# Designing a minibinder against a Virgisporangium antitoxin-domain protein

A surface that mixes hydrophobic and charged side chains poses a double problem: a binder must cover the greasy parts while accommodating the charges beside them. Such a site, built from helices and loops, lay on the Antitoxin Xre/MbcA/ParS-like toxin-binding domain-containing protein from Virgisporangium. All structures and outcomes described here were computed, not measured.

Target sequence: MTLLGEPGAATTEQPALTAVRDECVAALGTDLVAYLLGAGSVSDLRTWRMGEALATRAGELRLRAAHAVLSQFKDTEHARAWLRRPNADLDGQPPASALRVATTWRGVVPVIEAAELPT

Starting binder, 92 residues: MLEKELKKRVEELEKETGKKLKFDWFLFPEKDKKGKPKYSFGISIRVKKDDGSWEEVGPLLIKVDKDKENFEKIILKNYKIFLFKVLIKLLN

The predicted pose of the binder on its target:
Amino acid sequence: MTLLGEPGAATTEQPALTAVRDECVAALGTDLVAYLLGAGSVSDLRTWRMGEALATRAGELRLRAAHAVLSQFKDTEHARAWLRRPNADLDGQPPASALRVATTWRGVVPVIEAAELPT
Amino acid sequence: MLEKELKKRVEELEKETGKKLKFDWFLFPEKDKKGKPKYSFGISIRVKKDDGSWEEVGPLLIKVDKDKENFEKIILKNYKIFLFKVLIKLLN
């Protein structure tokens, strides 16, 4: 049984996924966004931008989780650095790598919660 | 090692073009579909525009085999090709 949606998602209006993508690319760079969505190269992201990758539930979850992470930092440089660093609350994984393997909201929630911790 | 060479090359590019640049990079271990260990290497370079904002000039994302003794040389070879493309874009 796959987990359907975040508990709070049904009660608030969410921004369009393409707008979320564009904000994440501007803040994090095309390389990191392509990576966390599962791409092997930047050309995969170009195909992804032309449609079908955004239709996957895993891709949407990863992207919205990355977007939520951005809100925990006062600037994009700190958010990008945090996403790249091994993280003790994520069993030593960089948070971007933890997002890359997540397929359900249960997989992305620990990354969002780790970004909320003071450090 | 890898970070020092990446930084050195960006600094050289700044001197050659007169532009202000910055970069961010990562090297993440992973496995492919068959379980073969890989690294994902990514880097993005940004140029400072006249209005003070930063514009992405070129990202690079590649996978390399983790088990190869010379994976850093493979990364740096791709990086050199990538930087030539960035140079052309900055001069236009």

The binder faced the target with three strands. In each round, a script made substitutions in the best binder so far, called the working design.

## Round 1

Trp25Tyr and Leu61Ile were tried together. Binder Trp25 had a backbone hydrogen bond to target Arg84, and Leu61 lay against target Ala34, Tyr35 and Ala39. Probably, the pair left the binder binding far less tightly, and it was discarded. No reliable complex emerged, so neither substitution could be blamed individually.

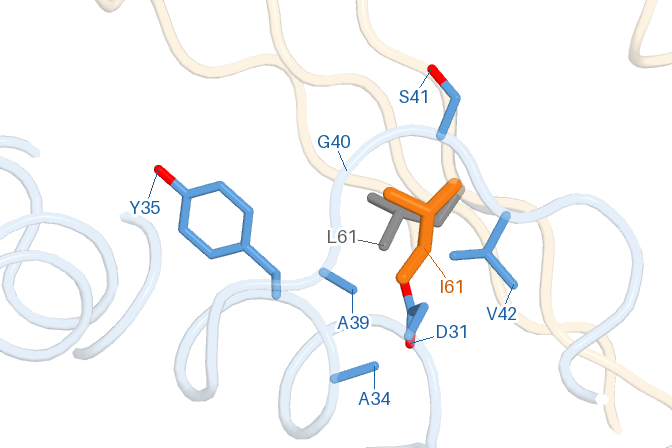
Leu61Ile near target Ala34, Tyr35 and Ala39, with the old side chain gray, the new one orange and target residues blue. These views use one predicted model apiece and draw its polar contacts as dashes; the text counts only contacts that most of the models share.

## Round 2

Ile43Leu accompanied Leu61Val. Binder Ile43, on the second strand, hydrogen-bonded through backbone to target Asp31, while Leu61 covered its hydrophobic patch. Put simply, the variant was predicted to stick far less tightly and was dropped. Its placement was uncertain, but valine may have been too short for the patch.

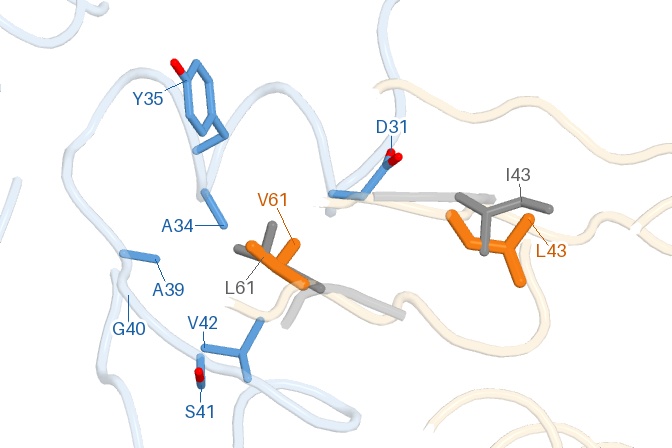
Leu61Val and Ile43Leu with target Asp31, Ala34, Tyr35 and Ala39.

## Round 3

This round combined Met1Ser, Pro59Ala and Lys89Ile. Only binder Pro59, on the third strand, had steady contacts, touching target Thr30 and Asp31. According to the prediction, the binder became far better at holding the target, and all three substitutions were kept.

Ala59 retained those contacts, reached target Leu45 and formed a backbone-to-backbone hydrogen bond with it, plausibly because alanine has the amide hydrogen that proline lacks. Helical Ile89 also met target Arg46, so the credit could not be apportioned.

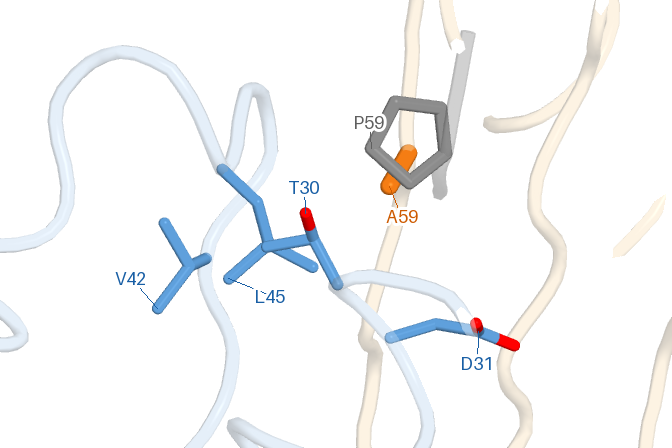
Pro59Ala with target Thr30, Asp31 and Leu45.

## Round 4

Glu56Phe was paired with Lys63Arg. Binder Glu56 hydrogen-bonded to the side chain and backbone of target Thr30. Lys63 had a backbone bond to target Ser41 and lay near positively charged target Arg100. The computed outcome was strongly negative for binding, and the working design stood. No dependable pose was found, perhaps because phenylalanine cannot make glutamate's hydrogen bonds.

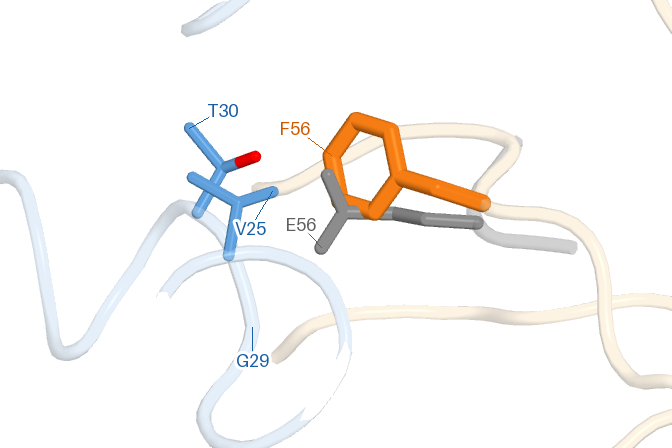
Glu56Phe, overlaid on the earlier pose, near target Gly29 and Thr30.

## Round 5

Phe28Leu came with Lys68Asp. On the first strand, binder Phe28 touched target Leu32, Tyr35, Arg84, Pro94 and Ala96, whereas loop residue Lys68 had no steady partner. With these substitutions, predicted binding was comparable, and neither was adopted. Leu28 gave up target Leu32 and Ala96, but binder Pro29 gained a backbone hydrogen bond to target Tyr35, a possible compensation.

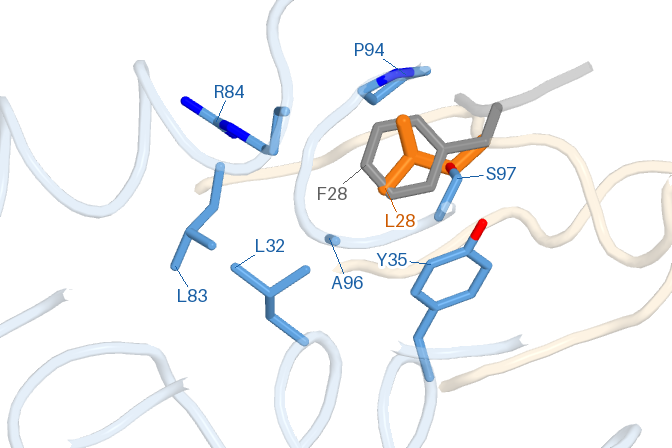
Phe28Leu among target Leu32, Tyr35, Arg84 and Pro94.

## Round 6

Phe28Leu, replacing the same broadly contacting ring, was next combined with Glu69Pro, in a binder loop without steady target contact. Predicted binding was better than that of the working design, and both were carried forward.

Leu28 again touched target Tyr35, Arg84 and Pro94, and the Pro29 bond reappeared. Binder Ser44 added a backbone bond to target Asp31. The contrast with round 5 pointed to the loop substitutions. Proline may have stiffened the loop, although it made no steady contact itself.

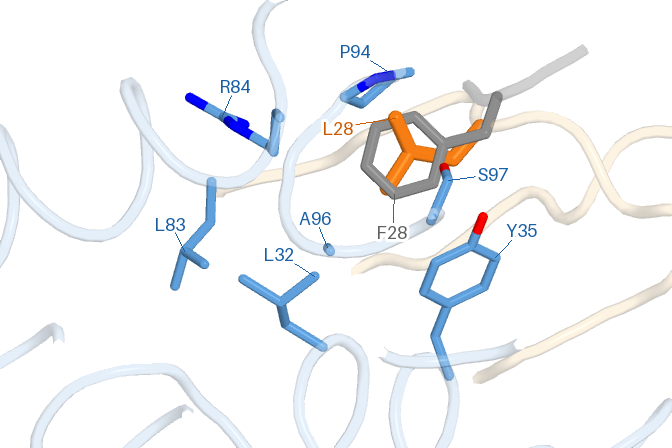
Phe28Leu with target Tyr35, Arg84, Pro94 and Ala96.

## Round 7

Glu30Pro, Lys34Asn and Trp54Phe came next. Binder Glu30 formed a salt bridge with target Arg100, and the other two had no lasting contacts. The variant probably bound far less tightly and was set aside. The complex could not be placed reliably, though proline might have distorted the first strand.

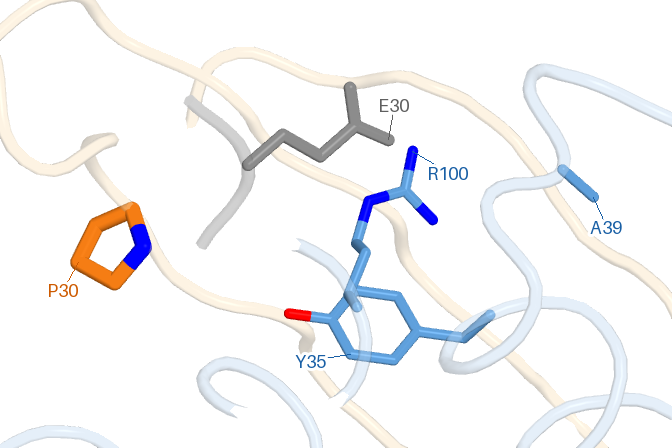
Glu30Pro, overlaid on the earlier pose, near target Tyr35 and Arg100.

## Round 8

Phe26Glu was tested with Ile43Met. Binder Phe26 nestled among target Asp31, Leu32, Tyr35 and Arg84, and Ile43 had its backbone bond to Asp31. In short, the pair was expected to stick far less tightly and was rejected. No trustworthy pose resulted. A carboxylate beside target Asp31 and Leu32 would plausibly suffer both repulsion and partial burial.

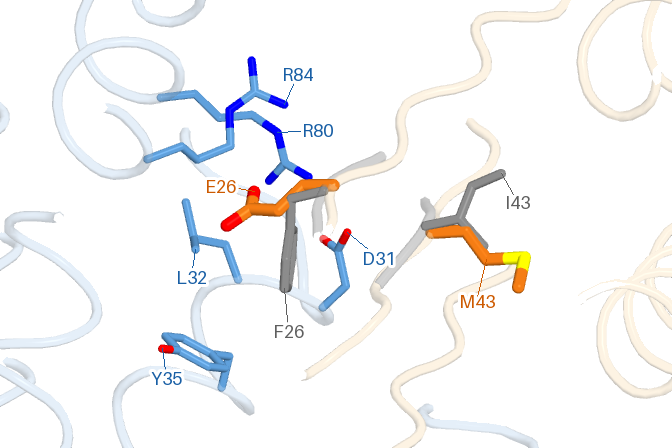
Phe26Glu and Ile43Met, overlaid on the earlier pose, with target Asp31, Leu32 and Tyr35.

## Round 9

Glu30Asn, Glu56Gly and Leu60Ile replaced binder residues that touched target Arg100, Thr30 and Ser43, respectively. The prediction made this binder far worse at holding the target, so nothing was kept. The pose was unresolved. Glycine would have removed the side-chain bonds to target Thr30, one possible cause among several.

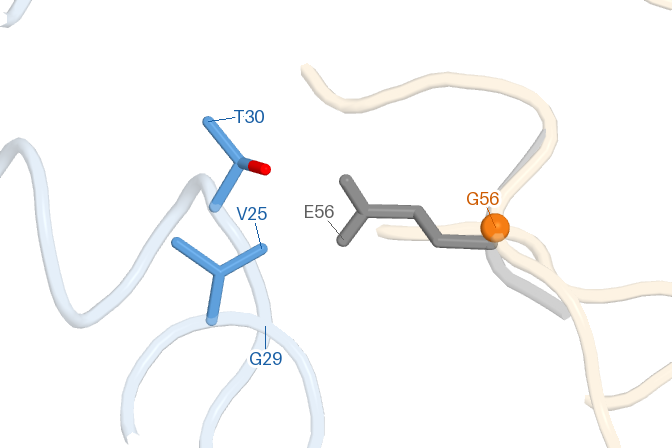
Glu56Gly, overlaid on the earlier pose, near target Gly29 and Thr30.

## Round 10

Ser44Asp was joined by Phe71Tyr. Binder Ser44 had a backbone bond to target Asp31, while helical Phe71 had no steady contact. The computed outcome was essentially flat for binding, leaving the working design unchanged. Asp44 kept the bond and pressed against Asp31, and this added contact may have offset the proximity of like charges.

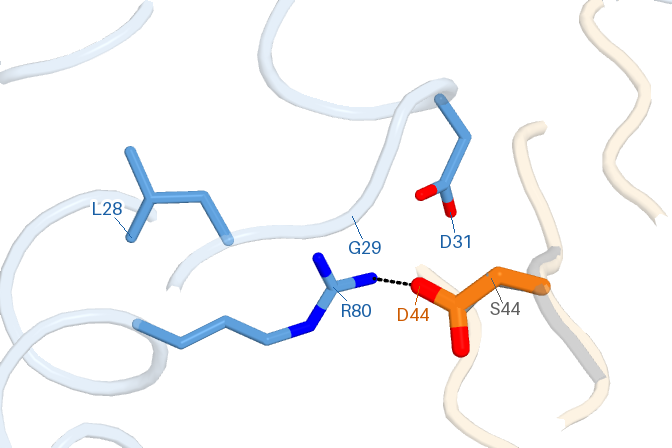
Ser44Asp near target Asp31 and Arg80.

## Round 11

Glu30Ser and Lys63Asp altered the binder's salt-bridge partner for target Arg100 and the residue backbone-bonded to target Ser41. With both made, binding was predicted to be better, and this became the working design.

Ser30 only grazed Arg100, so the salt bridge appeared dispensable here. Asp63 preserved the Ser41 bond and settled against target Gly40. A short acidic side chain may suit this loop near Arg100, but neither substitution was tested alone.

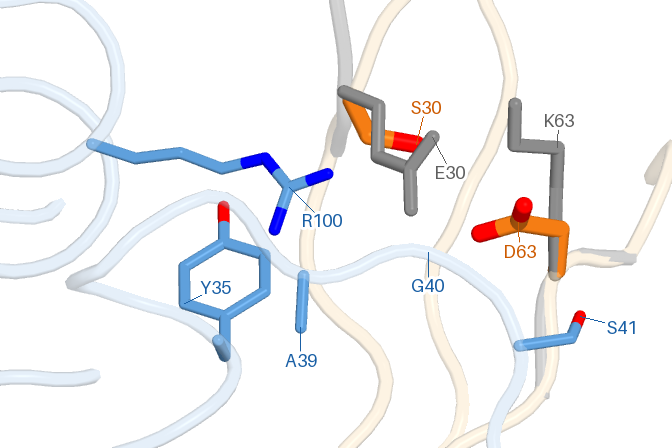
Glu30Ser and Lys63Asp with target Gly40, Ser41 and Arg100.

## Round 12

Val57Trp and Phe82Leu changed binder residues that merely brushed target Arg46 and Ser43, respectively. Modelled binding was worse than that of the working design, which was retained. Trp57 gained no real contact, Leu82 had none, and binder Ala59 lost touch with target Asp31. These small changes did not clearly explain the result.

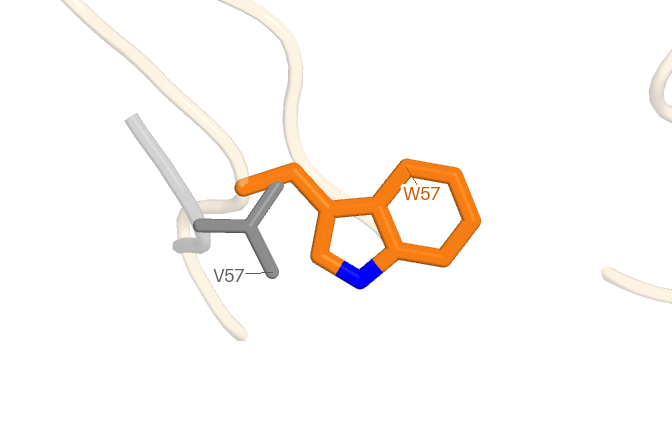
Val57Trp, with no target residue close enough to be drawn.

## Round 13

Phe26His, Ile43Ser and Ile89Trp were combined. Binder Phe26 occupied the patch around target Leu32 and Tyr35, Ile43 was backbone-bonded to target Asp31, and Ile89 touched target Arg46. The variant probably bound about as tightly and was not adopted.

His26 lost Tyr35 but hydrogen-bonded to Asp31, perhaps an even exchange. Ser43 and Trp89 preserved their predecessors' contacts.

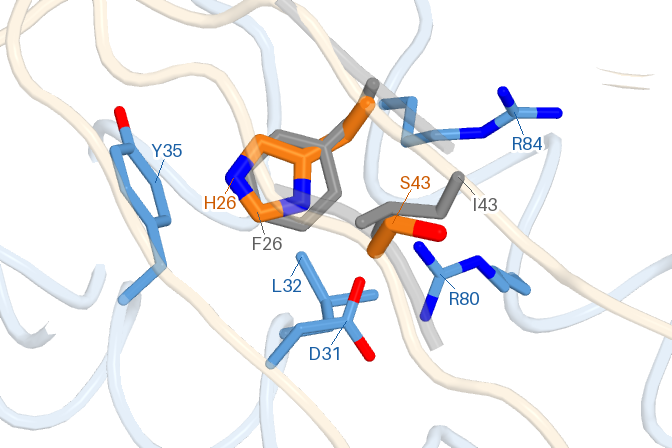
Phe26His and Ile43Ser with target Asp31, Leu32 and Tyr35.

## Round 14

Trp25Tyr, Ser40Ala and Leu61Phe followed. Binder Trp25 was backbone-bonded to target Arg84, and Ser40 touched target Tyr35. Leu61 covered target Ala34, Tyr35 and Ala39 and shared a backbone bond with target Val42. Simply put, the variant was predicted to stick far less tightly and was discarded.

Tyr25 and Ala40 kept their contacts. Phe61 reached target Leu45 but lost Ala34 and the Val42 bond, while binder Ala59 lost its bond to Leu45. The ring may have pushed the third strand away.

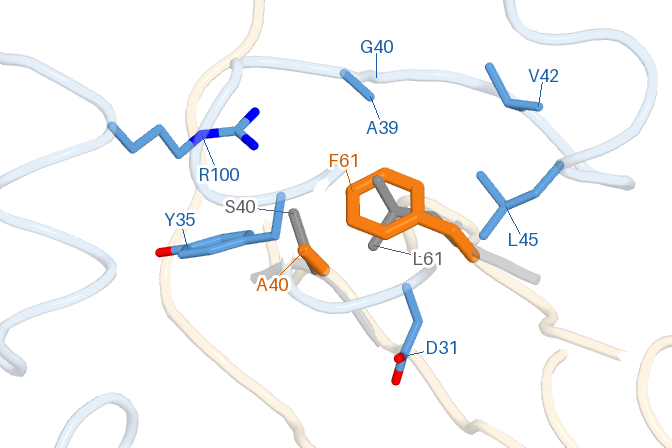
Leu61Phe and Ser40Ala with target Tyr35, Val42 and Leu45.

## Round 15

Phe26Ile and Leu28Phe changed neighbouring binder side chains that both touched target Tyr35 and Arg84. According to the model, the binder became far worse at holding the target, and neither was kept.

Ile26 retained its partners and Phe28 regained target Leu32 and Ala96. However, binder Asp24 lost its salt bridge to target Arg84, and Pro29 its bond to Tyr35. Broader packing apparently did not make up for those polar links.

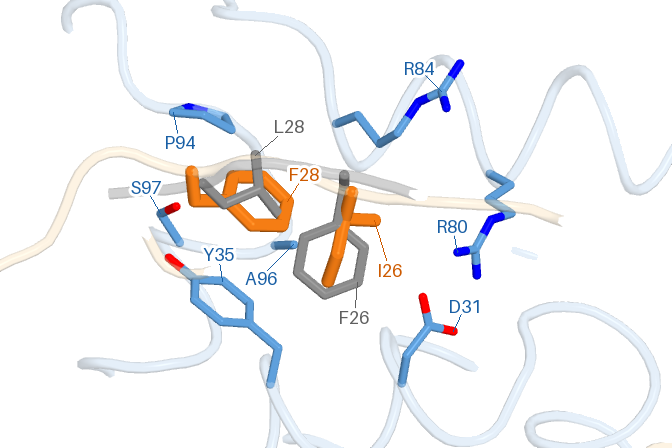
Leu28Phe and Phe26Ile with target Asp31, Tyr35 and Arg84.

## Round 16

Ala59Ile and Leu61Phe enlarged the binder residues backbone-bonded to target Leu45 and Val42. The computed outcome was negative for binding, and the working design stayed. Phe61 touched more target residues, yet both bonds vanished, as did that between binder Asp63 and target Ser41. As in round 14, bulk seemed to disrupt backbone pairing.

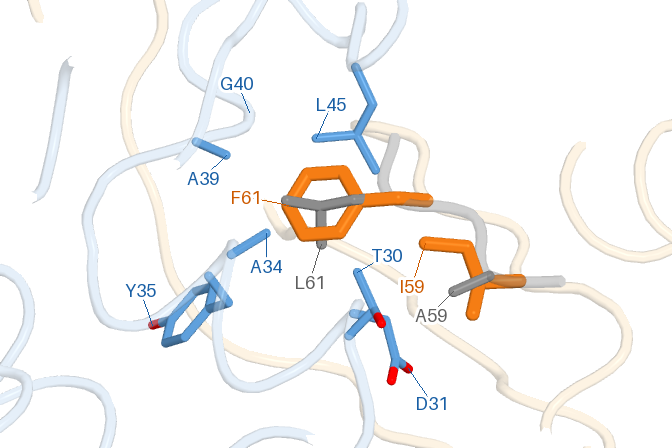
Leu61Phe and Ala59Ile with target Asp31, Tyr35 and Leu45.

## Round 17

Leu28Ile was paired with Gly42Tyr. Binder Leu28 rested on target Tyr35, Arg84 and Pro94, and Gly42 skimmed target Asp31. With these changes, binding was expected to be far poorer, so both were dropped. No convincing complex formed, possibly because tyrosine needed room that glycine had not.

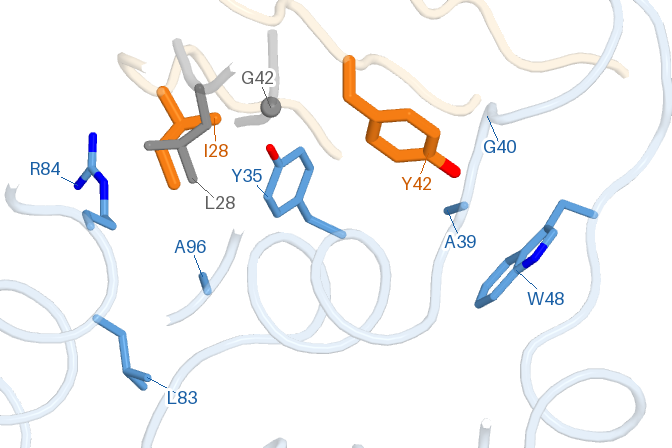
Leu28Ile and Gly42Tyr with target Tyr35, Ala39 and Arg84.

## Round 18

Glu56Arg and Leu61Ile replaced the binder's hydrogen-bonding partner for target Thr30 and its leucine beside target Tyr35. Predicted binding was far worse than that of the working design, and the pair was rejected. The pose was again unreliable, as in every other variant that replaced Glu56 or put a β-branched residue at 61.

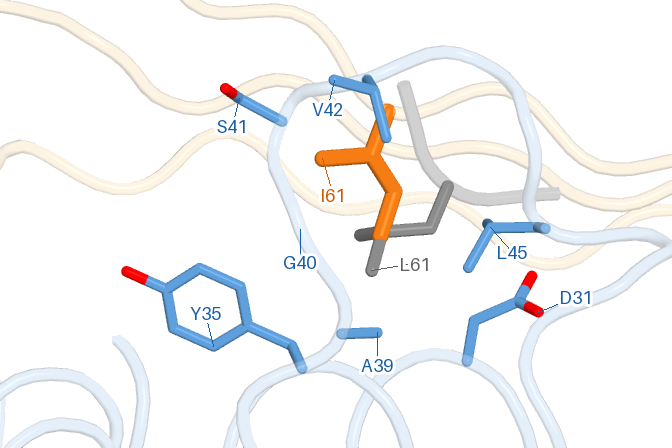
Leu61Ile with target Tyr35, Ala39 and Val42.

## What the target wants from a binder

The best design came from round 11 and carried Met1Ser, Phe28Leu, Glu30Ser, Pro59Ala, Lys63Asp, Glu69Pro and Lys89Ile. Its modelled interface was confident, and its predicted binding far exceeded that of the start.

Final binder: SLEKELKKRVEELEKETGKKLKFDWFLLPSKDKKGKPKYSFGISIRVKKDDGSWEEVGALLIDVDKDKPNFEKIILKNYKIFLFKVLIILLN

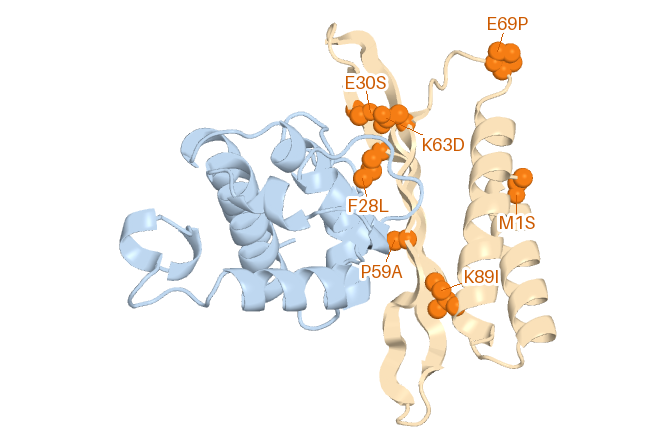
The final complex, with the target pale blue, the binder pale orange and changed side chains as orange spheres.

The predictions favored a third strand fitted closely to the target: small Ala59, Leu61 and short Asp63, making backbone bonds to target Leu45, Val42 and Ser41. Binder Glu56 anchored that strand at target Thr30, and Ile89 added contact with target Arg46.

On the first strand, they favored a ring at 26, with histidine tolerated, and leucine at 28, around target Tyr35 and Arg84. Acidic Asp24, never varied, paired with target Arg80 and Arg84, whereas the salt bridge from position 30 was expendable.

The predictions argued against replacing Glu56, against β-branched or aromatic residues at 61, against glutamate at 26 and against bulk at 42 or 59. Because substitutions always came in groups, these preferences remained inferences. The recurring lesson was that extra side-chain contact did not appear to repay lost backbone hydrogen bonds.